# Mutations in an antibody Fv against a DUF192 domain-containing protein

The target is a DUF192 domain-containing protein from Alphaproteobacteria.

Target sequence (residues cited without a prefix): MQRVAVAFVVMLTASLSATAAEVQPLEIVTKSGVHVFSVEMAKTEQERATGLMYRKELAEGRGMLFDFSPEQQVSMWMKNTFIPLDMIFIRSDGRILRIAENTEPHSEKIISSGGLAKGVLEVIGGTARKYGIQAGDRVAHPLFGTR

Starting Fv (heavy chain H: and light chain L:, each numbered sequentially): VH: EVQLVESGGGLVQPGGSLRLSCAASGFTLSFYWMNWVRQAPGKGLEWVGEIKNKEDGYTTHYAESVKGRFTISRDDSKNSLYLQMNSLKTEDTAVYYCARMTHIVGRVIGELGSLDPWGQGTTVTVSS VL: DIVMTQTPLSLSVTPGQPASISCKSSQSLVNKHGFTLLNWVLQKPGQSPQRLIYEVSNRFSGVPDRFSGSGSGTDFTLKISRVEAEDVGVYYCMQSLEPPTFGQGTKLEIK

Predicted starting complex, target first:
């Protein structure tokens, strides 16, 4: 019984490894200090379309960075998204344009950047309040040319 | 580099048939509803028909002027859209454009309900 | 079918002067999500149609800010604050609440 279970788990993890998203460090410089995140990248149309849909949890310090190059107006929603998220809209120079805090799971209410954004960072809801992250703060990541 | 390119236009006699193709690149065709729009010489734009995406079952709708004569199809694995035109009439003479309908793709709301991009068009002439 | 009616059908404008194009729909263009599915399309001489404005007032990337859209319900307007030579062409409003229908077009010329 245990030997068959171990073989099944190994085969499952090899399959999941073949589809795992790229993870990168990202830093946010705030008045309270520098906060570091490990983010999955959503670079392709399919990766952005899925986003964090169907996830049952997202650990503190983890997130997803959506690549919307070139800079454009971005609108998103929480359809098929089970966890509350902070959506952080980021300009091409790495400055935070807008934060939509504690977005409601499953909501089909549209959330817009309110200007041109090159990226969207999604983290677990309440993160921006906890770390004092606000509009105008600097995001350090290669996408913005800031690291 | 989202792009659409039409081909297959030409001269055909009334009652004849012609098949147009539209090659897509730079985007995932299976996510999008696709349209054919035509423009008769010196006239405005006229919608011809649509084919919905994979999620919406590839269903089609047609303008009354072409219903029963024109058939839209797609092959998402080849990034291609087609327009089969049968029983052609002189009033079908036009430049034919393919165009992508922008809409919601999963978590992302695009430029909802607009046609973008448009192809460069292919000319169909129906004349005796 | 939703009928889209444009006025005027032809417009001749001195460079640097404003232009305004009206579009009326036969019914409301608001979908179930609250979007108003009214678009503007430009066809320059000898070119295929190109995107201009979506959802009443939103410019596509690369569209100059001298173009603005407005309106609500069934009445919509496209304005050009200062017409330039590159703005010549035919302007169409289009609805996409149902299978797309276009206005008749407004030809913009420089005089």
């Amino acid at each position: 019984m245990q030997r068959v279970a171990v073989a099944f788990v190994v085969m499952l993890t090899a399959s999941l490894s073949a589809t795992a998203a790229e993870v990168q460090p990202l830093e946010i410089v705030t008045k309270s200090g520098v906060h570091v995140f490990s983010v999955e990248m959503a670079k392709t149309e399919q990766e952005r379309a899925t986003g964090l849909m169907y996830r049952k949890e997202l650990a503190e310090g983890r997130g997803m960075l959506f690549d919307f190059s070139p800079e454009q107006q971005v609108s998103m929603w929480m359809k098929n998204t089970f966890i509350p998220l902070d959506m952080i809209f980021i300009r091409s120079d790495g400055r935070i344009l807008r934060i939509a805090e504690n977005t409601e799971p499953h909501s089909e209410k549209i959330i817009s950047s309110g200007g041109l954004a090159k990226g969207v960072l999604e983290v677990i809801g309440g993160t921006a309040r906890k770390y004092g992250i606000q509009a105008g703060d600097r995001v350090a990541h290669p996408l913005f040319g800031t690291r | 580099e989202v792009q659409l390119v039409e081909s297959g236009g030409g001269l055909v006699q009334p009652g004849g048939s012609l098949r147009l193709s539209c090659a897509a690149s730079g985007f995932t065709l299976s996510f999008y509803w696709m349209n054919w729009v035509r423009q008769a010489p010196g006239k405005g734009l006229e919608w011809v028909g649509e084919i919905k995406n994979k999620e919406d079952g590839y269903t089609t709708h047609y303008a009354e002027s072409v219903k029963g004569r024109f058939t839209i199809s797609r092959d998402d694995s080849k990034n291609s859209l087609y327009l089969q035109m049968n029983s052609l009439k002189t009033e079908d003479t036009a430049v034919y454009y393919c165009a992508r309908m922008t809409h919601i793709v999963g978590r992302v709301i695009g430029e909802l309900g607009s046609l973008d991009p448009w192809g460069q068009g292919t000319t169909v002439t129906v004349s005796s | 079918d939703i009928v889209m009616t444009q006025t005027p059908l032809s417009l001749s404008v001195t460079p640097g002067q404003p232009a305004s194009i009206s579009c009326k729909s036969s019914q409301s263009l608001v979908n179930k999500h609250g979007f108003t599915l009214l678009n503007w399309v430009l066809q320059k001489p000898g070119q295929s149609p190109q995107r201009l404005i979506y959802e009443v007032s939103n410019r596509f990337s690369g569209v100059p800010d001298r173009f603005s859209g407005s309106g609500s319900g069934t009445d919509f307007t496209l304005k050009i604050s200062r017409v330039e030579a590159e703005d010549v062409g035919v302007y169409y409003c289009m609805q996409s609440l149902e299978p797309p229908t276009f206005g008749q077009g407004t030809k913009l010329e420089i005089k």

All structures and effects on binding described here are a prediction model's estimates, presumably reasonable but not measured.

## H:F27->R/L:F35->Y

The double mutant H:F27->R/L:F35->Y ranks worse than the starting sequence, which remains the parent. In CDR-H1, H:F27 only grazes target E45. Arginine lies more closely against E45 but also approaches R48, where like charges may repel. In CDR-L1, tyrosine preserves the contact of L:F35 with target I110.

The binder repositions, bringing L:H33 against I110, while E45 loses its backbone hydrogen bond with H:T28 and its contact with H:F31. Disturbance around E45 is a plausible cause, although the two mutations cannot be separated.

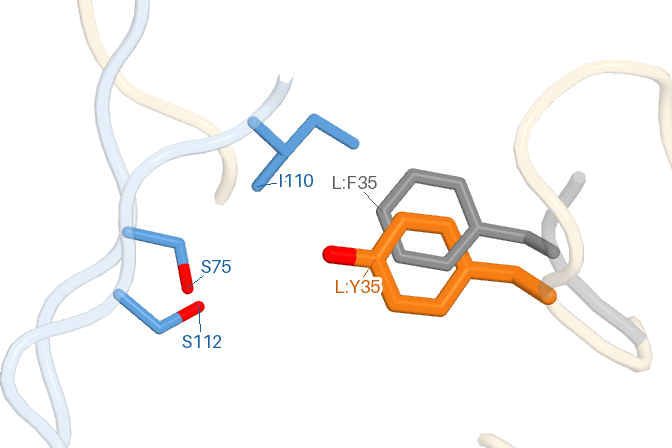
L:F35->Y beside target S75, I110 and S112, with the old side chain in gray, the new one in orange and target residues in blue. Throughout, dashed lines are the polar contacts of just the one model drawn; the text counts only contacts that most of the models share.

## H:I109->T

Predicted affinity decreases with H:I109->T, and the mutation is dropped. This CDR-H3 isoleucine pairs its backbone with that of S75 and rests against S75, M76, W77 and I110. Threonine keeps the pairing and adds a hydrogen bond to the S75 backbone, but loses the other three residues as the binder moves and L:H33 meets I110. The new polar bond apparently cannot replace the lost hydrophobic packing.

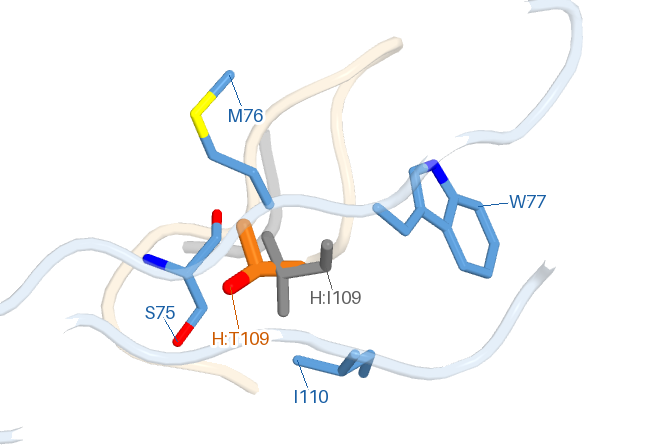
H:I109->T with target S75, M76, W77 and I110.

## H:F31->Q/L:H33->Q

The calculation disfavors H:F31->Q/L:H33->Q, so the parent sequence stands. Originally H:F31 in CDR-H1 covers the helical residues E45 and Q46, and L:H33 in CDR-L1 leans on W77. Both glutamines make only glancing contact, and the shifted binder loses the backbone hydrogen bond from H:T28 to E45. Flat rings probably cover these surfaces better than flexible amides, but the share of each mutation is unknown.

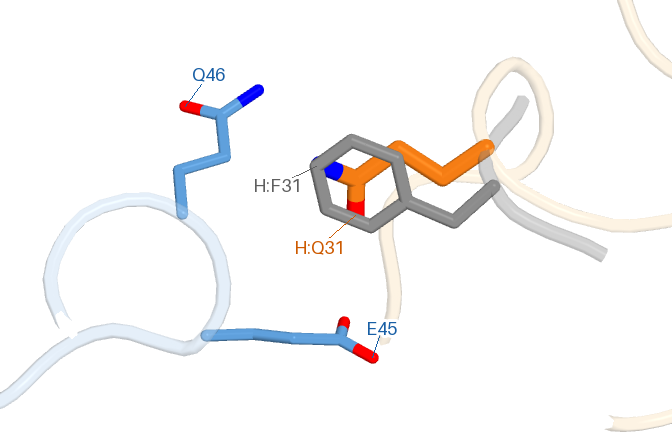
H:F31->Q with target E45 and Q46.

## H:G110->L

H:G110->L is predicted to be advantageous, and this mutant becomes the parent sequence. Glycine at this CDR-H3 position has no lasting contact with the target, whereas leucine reaches the loop residues F68, Q72 and V74. As the complex adjusts, L:H33 gains contact with I110 and H:I109 leaves W77. The benefit most likely comes from burying an aliphatic side chain against a largely nonpolar patch.

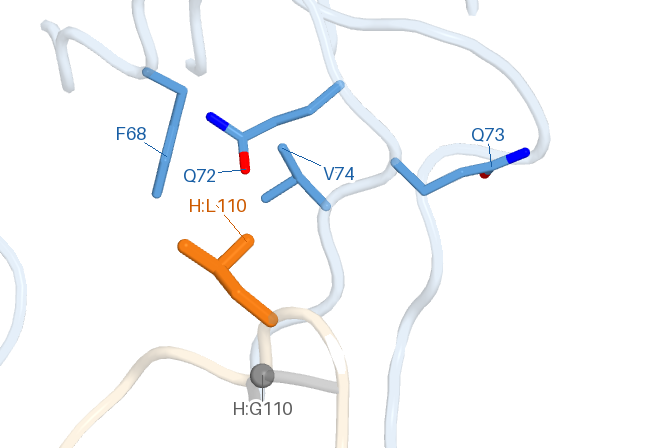
H:G110->L with target F68, Q72, Q73 and V74.

## L:L97->V

L:L97->V is predicted to be harmless, ranking about level with the parent sequence, and is not adopted. Neither leucine nor valine at this CDR-L3 position engages the target consistently, which fits the lack of effect.

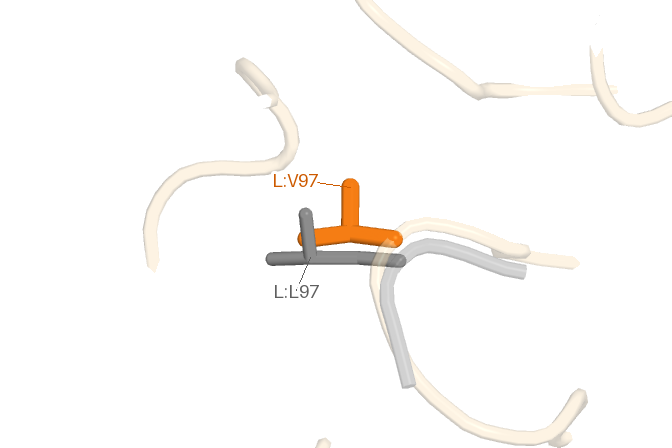
L:L97->V, with no target residue near enough to be drawn.

## H:T28->F/L:F35->I

The pair H:T28->F/L:F35->I is predicted to be harmful and is discarded. In CDR-H1, the backbone hydrogen bond between H:T28 and E45 gives way to a marginal contact from phenylalanine. Isoleucine at L:35 only brushes I110, which the aromatic ring had covered. H:I109 regains W77, evidently without making up the difference. Either weakened site, or both, could be responsible.

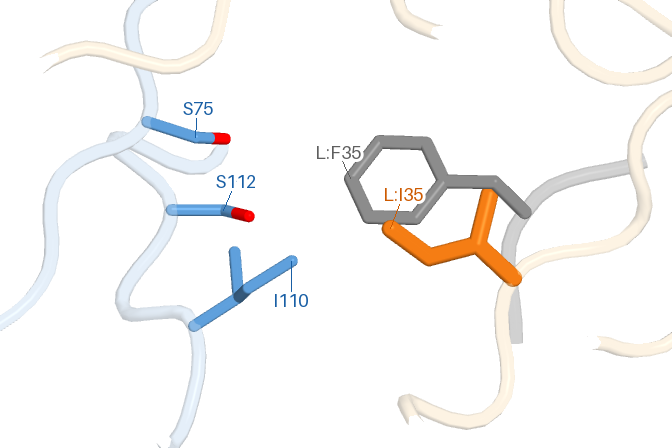
L:F35->I with target S75, I110 and S112.

## H:R107->Y

With H:R107->Y, predicted affinity decreases sharply, and the parent sequence is kept. This CDR-H3 arginine forms a salt bridge with E122 and hydrogen bonds to T81 and the W77 backbone. It also lies against A49, M53 and M76, while its own backbone pairs with those of A49 and W77.

Tyrosine retains that packing, extends it to G51, F66 and E122, and hydrogen bonds to E122; elsewhere, L:H33 gains contact with W77. However, the salt bridge and the bonds to W77 and T81 disappear. The site seems to need the charge and hydrogen bond donors of arginine more than added aromatic surface.

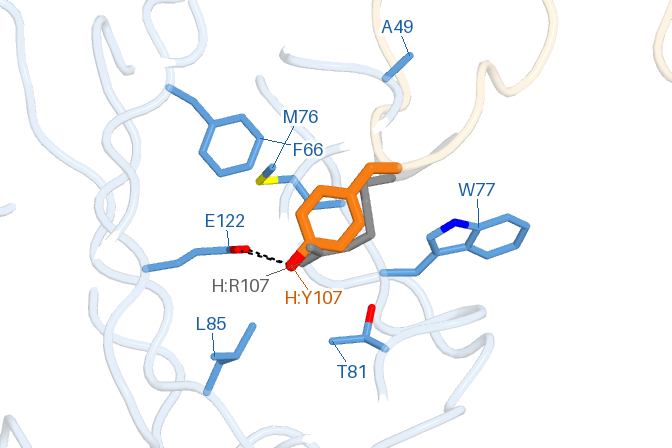
H:R107->Y among target A49, F66, M76, W77, T81, L85 and E122.

## H:Y32->K/H:G106->R

H:Y32->K/H:G106->R is predicted to be severely damaging and is rejected. In the parent sequence, H:Y32 of CDR-H1 rests on E45 and hydrogen bonds to it, and the backbone of H:G106 in CDR-H3 bonds to W77. The mutant cannot be placed reliably on the target, so its contacts are unknown. Arginine may be too bulky or may disturb a loop shape that needs glycine, but loss of the tyrosine could matter as much.

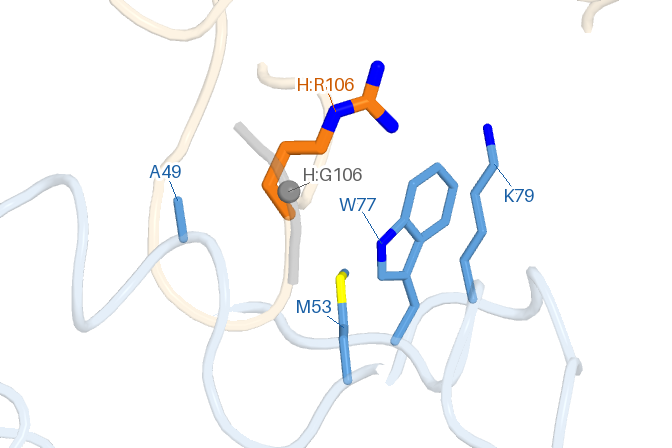
H:G106->R with target A49, M53, W77 and K79.

## H:E111->Q/L:V30->L

Predicted affinity increases with H:E111->Q/L:V30->L, and both mutations enter the parent sequence. Position H:111 in CDR-H3 only skims Q72 as either glutamate or glutamine, and L:30 in CDR-L1 has no persistent target contact before or after. The contacts therefore do not explain the gain. Removal of a negative charge or better internal loop packing might contribute.

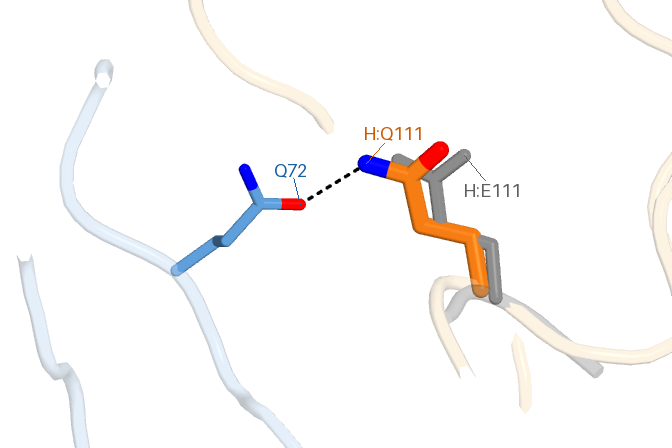
H:E111->Q with target Q72.

## H:S114->A

H:S114->A is predicted to be tolerated but brings no clear gain, so serine stays. Neither residue at this CDR-H3 position holds a contact with the target, and the hydroxyl group appears dispensable.

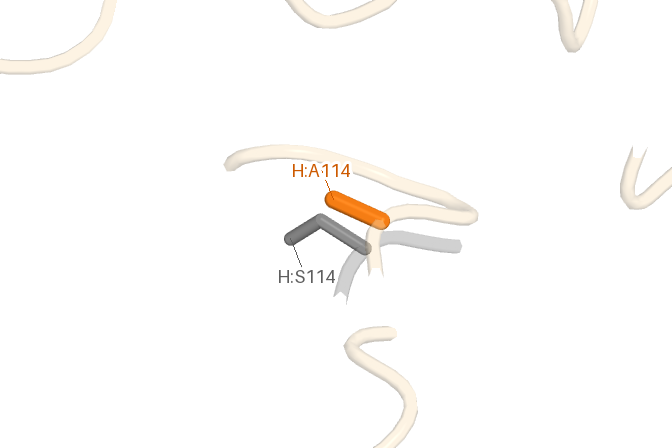
H:S114->A, with no target residue within drawing range.

## H:I104->V/H:R107->W

The CDR-H3 mutant H:I104->V/H:R107->W ranks far worse and is not carried forward. Valine maintains the contact of H:I104 with W77. Tryptophan at H:107 keeps the backbone pairing with A49 and spreads over a broad surface that includes L52, M53, F66, M76 and L85. It touches E122 but cannot form the salt bridge, and the hydrogen bonds to W77 are gone. H:I109 also loses M76.

A cost from valine cannot be excluded, but the resemblance to H:R107->Y suggests that the missing polar network is again the main problem.

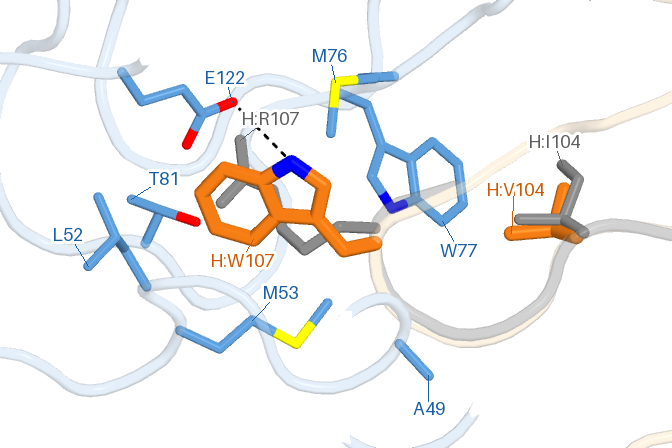
H:I104->V/H:R107->W among target A49, L52, M53, M76, W77, T81 and E122.

## H:I109->Y

H:I109->Y is disfavored by the calculation, and isoleucine is retained. Tyrosine preserves the backbone pairing with S75 and the packing against S75 and I110. It adds a hydrogen bond to S75 but no longer contacts M76. Threonine also gains a hydrogen bond while losing M76, so both results suggest that an aliphatic fit against this methionine is worth more than an added hydroxyl.

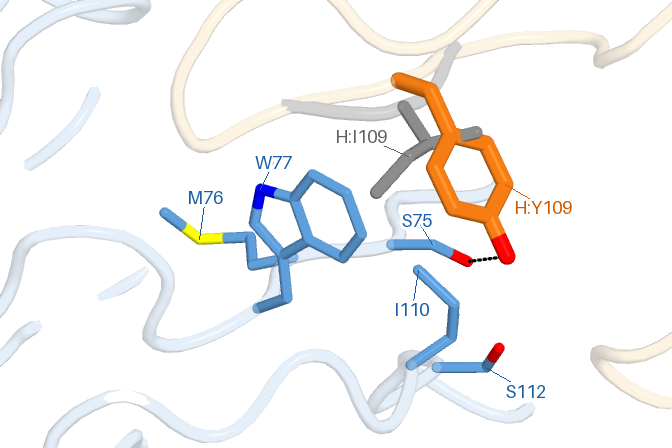
H:I109->Y with target S75, M76, W77, I110 and S112.

## H:L110->G/L:L97->V

Combining H:L110->G with L:L97->V is predicted to be damaging, leaving the parent sequence unchanged. The return to glycine removes the contacts with F68, Q72 and V74, although H:I109 recovers W77. L:97 still has no regular partner on the target. Because L:L97->V alone is neutral in an earlier parent, the loss probably reflects the missing H:L110 side chain.

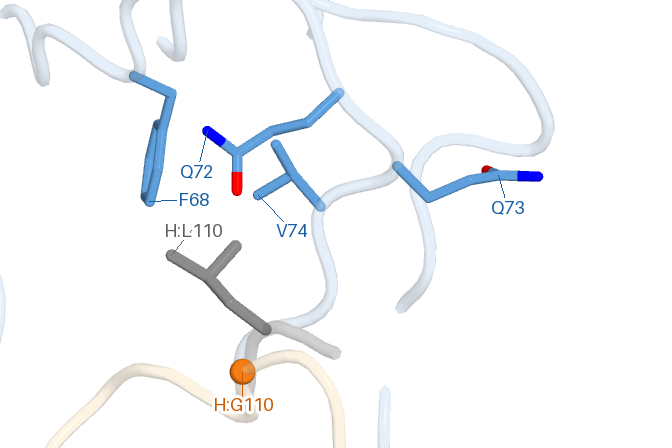
H:L110->G with target F68, Q72, Q73 and V74.

## H:I104->F/L:F35->R

H:I104->F/L:F35->R ranks worse than the parent sequence and is set aside. Phenylalanine at H:104 keeps W77 and also reaches I110, while arginine at L:35 trades firm contact with I110 for faint ones with S75, I110 and S112. H:I109 exchanges I110 for W77, and H:T28 loses a hydrogen bond to E45. A charged side chain is plausibly a poor partner for nonpolar I110, but crowding by the new ring could also contribute.

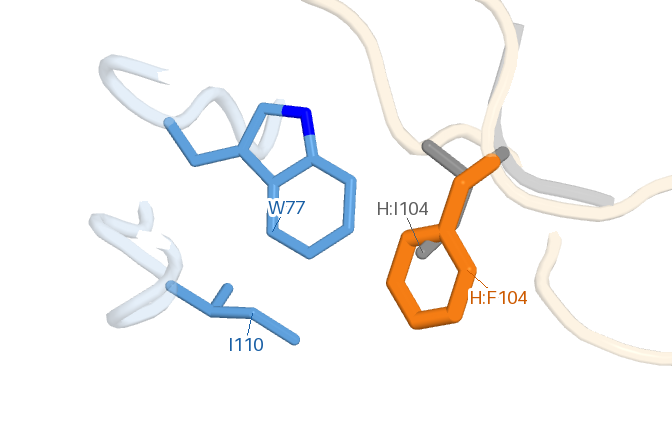
H:I104->F with target W77 and I110.

## H:T102->H/L:L97->V

The calculation favors H:T102->H/L:L97->V, and both mutations are kept. Neither H:102 in CDR-H3 nor L:97 makes sustained contact with the target before or after, but H:R107 now also lies against W77. This suggests an indirect effect on the shape of CDR-H3. The earlier neutrality of L:L97->V points toward the histidine, although that mutation is not tested alone and the two may cooperate.

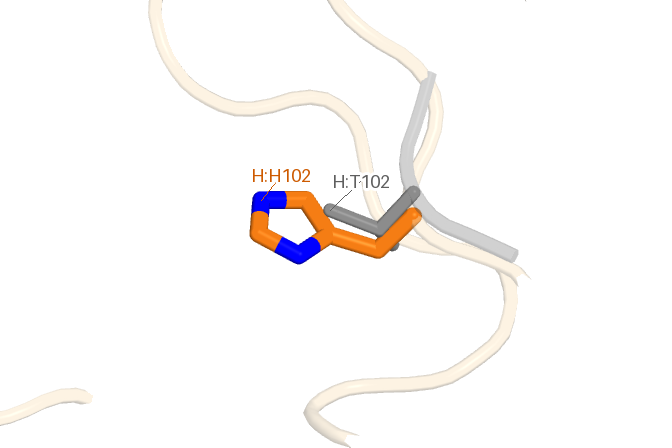
H:T102->H, with no target residue close enough to show.

## Final design

The best design carries H:T102->H/H:G110->L/H:E111->Q/L:V30->L/L:L97->V. It ranks far better than the starting sequence, and its interface is predicted with confidence.

Final sequence: VH: EVQLVESGGGLVQPGGSLRLSCAASGFTLSFYWMNWVRQAPGKGLEWVGEIKNKEDGYTTHYAESVKGRFTISRDDSKNSLYLQMNSLKTEDTAVYYCARMHHIVGRVILQLGSLDPWGQGTTVTVSS VL: DIVMTQTPLSLSVTPGQPASISCKSSQSLLNKHGFTLLNWVLQKPGQSPQRLIYEVSNRFSGVPDRFSGSGSGTDFTLKISRVEAEDVGVYYCMQSVEPPTFGQGTKLEIK

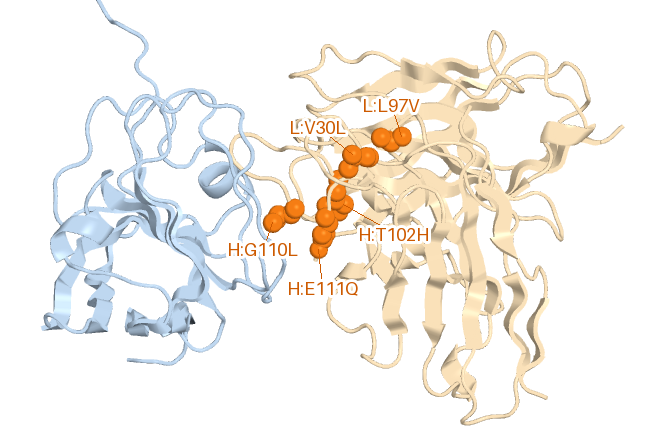
The final complex, with the target in pale blue, the binder in pale orange and side chains that differ from the start as orange spheres.

## What the predictions favor

The modelled interface centers on CDR-H3. The predictions favor arginine at H:107, paired with E122 and hydrogen bonded to W77 and T81. They also favor aliphatic side chains nearby: isoleucine at H:109 against S75, M76 and I110, and leucine at H:110 against F68, Q72 and V74. H:I104 and H:G106 engage W77, and H:V108, never varied, meets R48 and F68.

Around this core, H:T28, H:F31 and H:Y32 hold E45 through hydrogen bonds and aromatic packing, and the rings of L:H33 and L:F35 cover I110. Evidence for these preferences comes only from double mutants. The final model also shows an untested salt bridge from H:E55 to K79.

The predictions argue most strongly against an aromatic residue at H:107 and against the pair H:Y32->K/H:G106->R. They also disfavor threonine or tyrosine at H:109, glycine at H:110 and, less certainly, flexible polar side chains in place of the peripheral rings.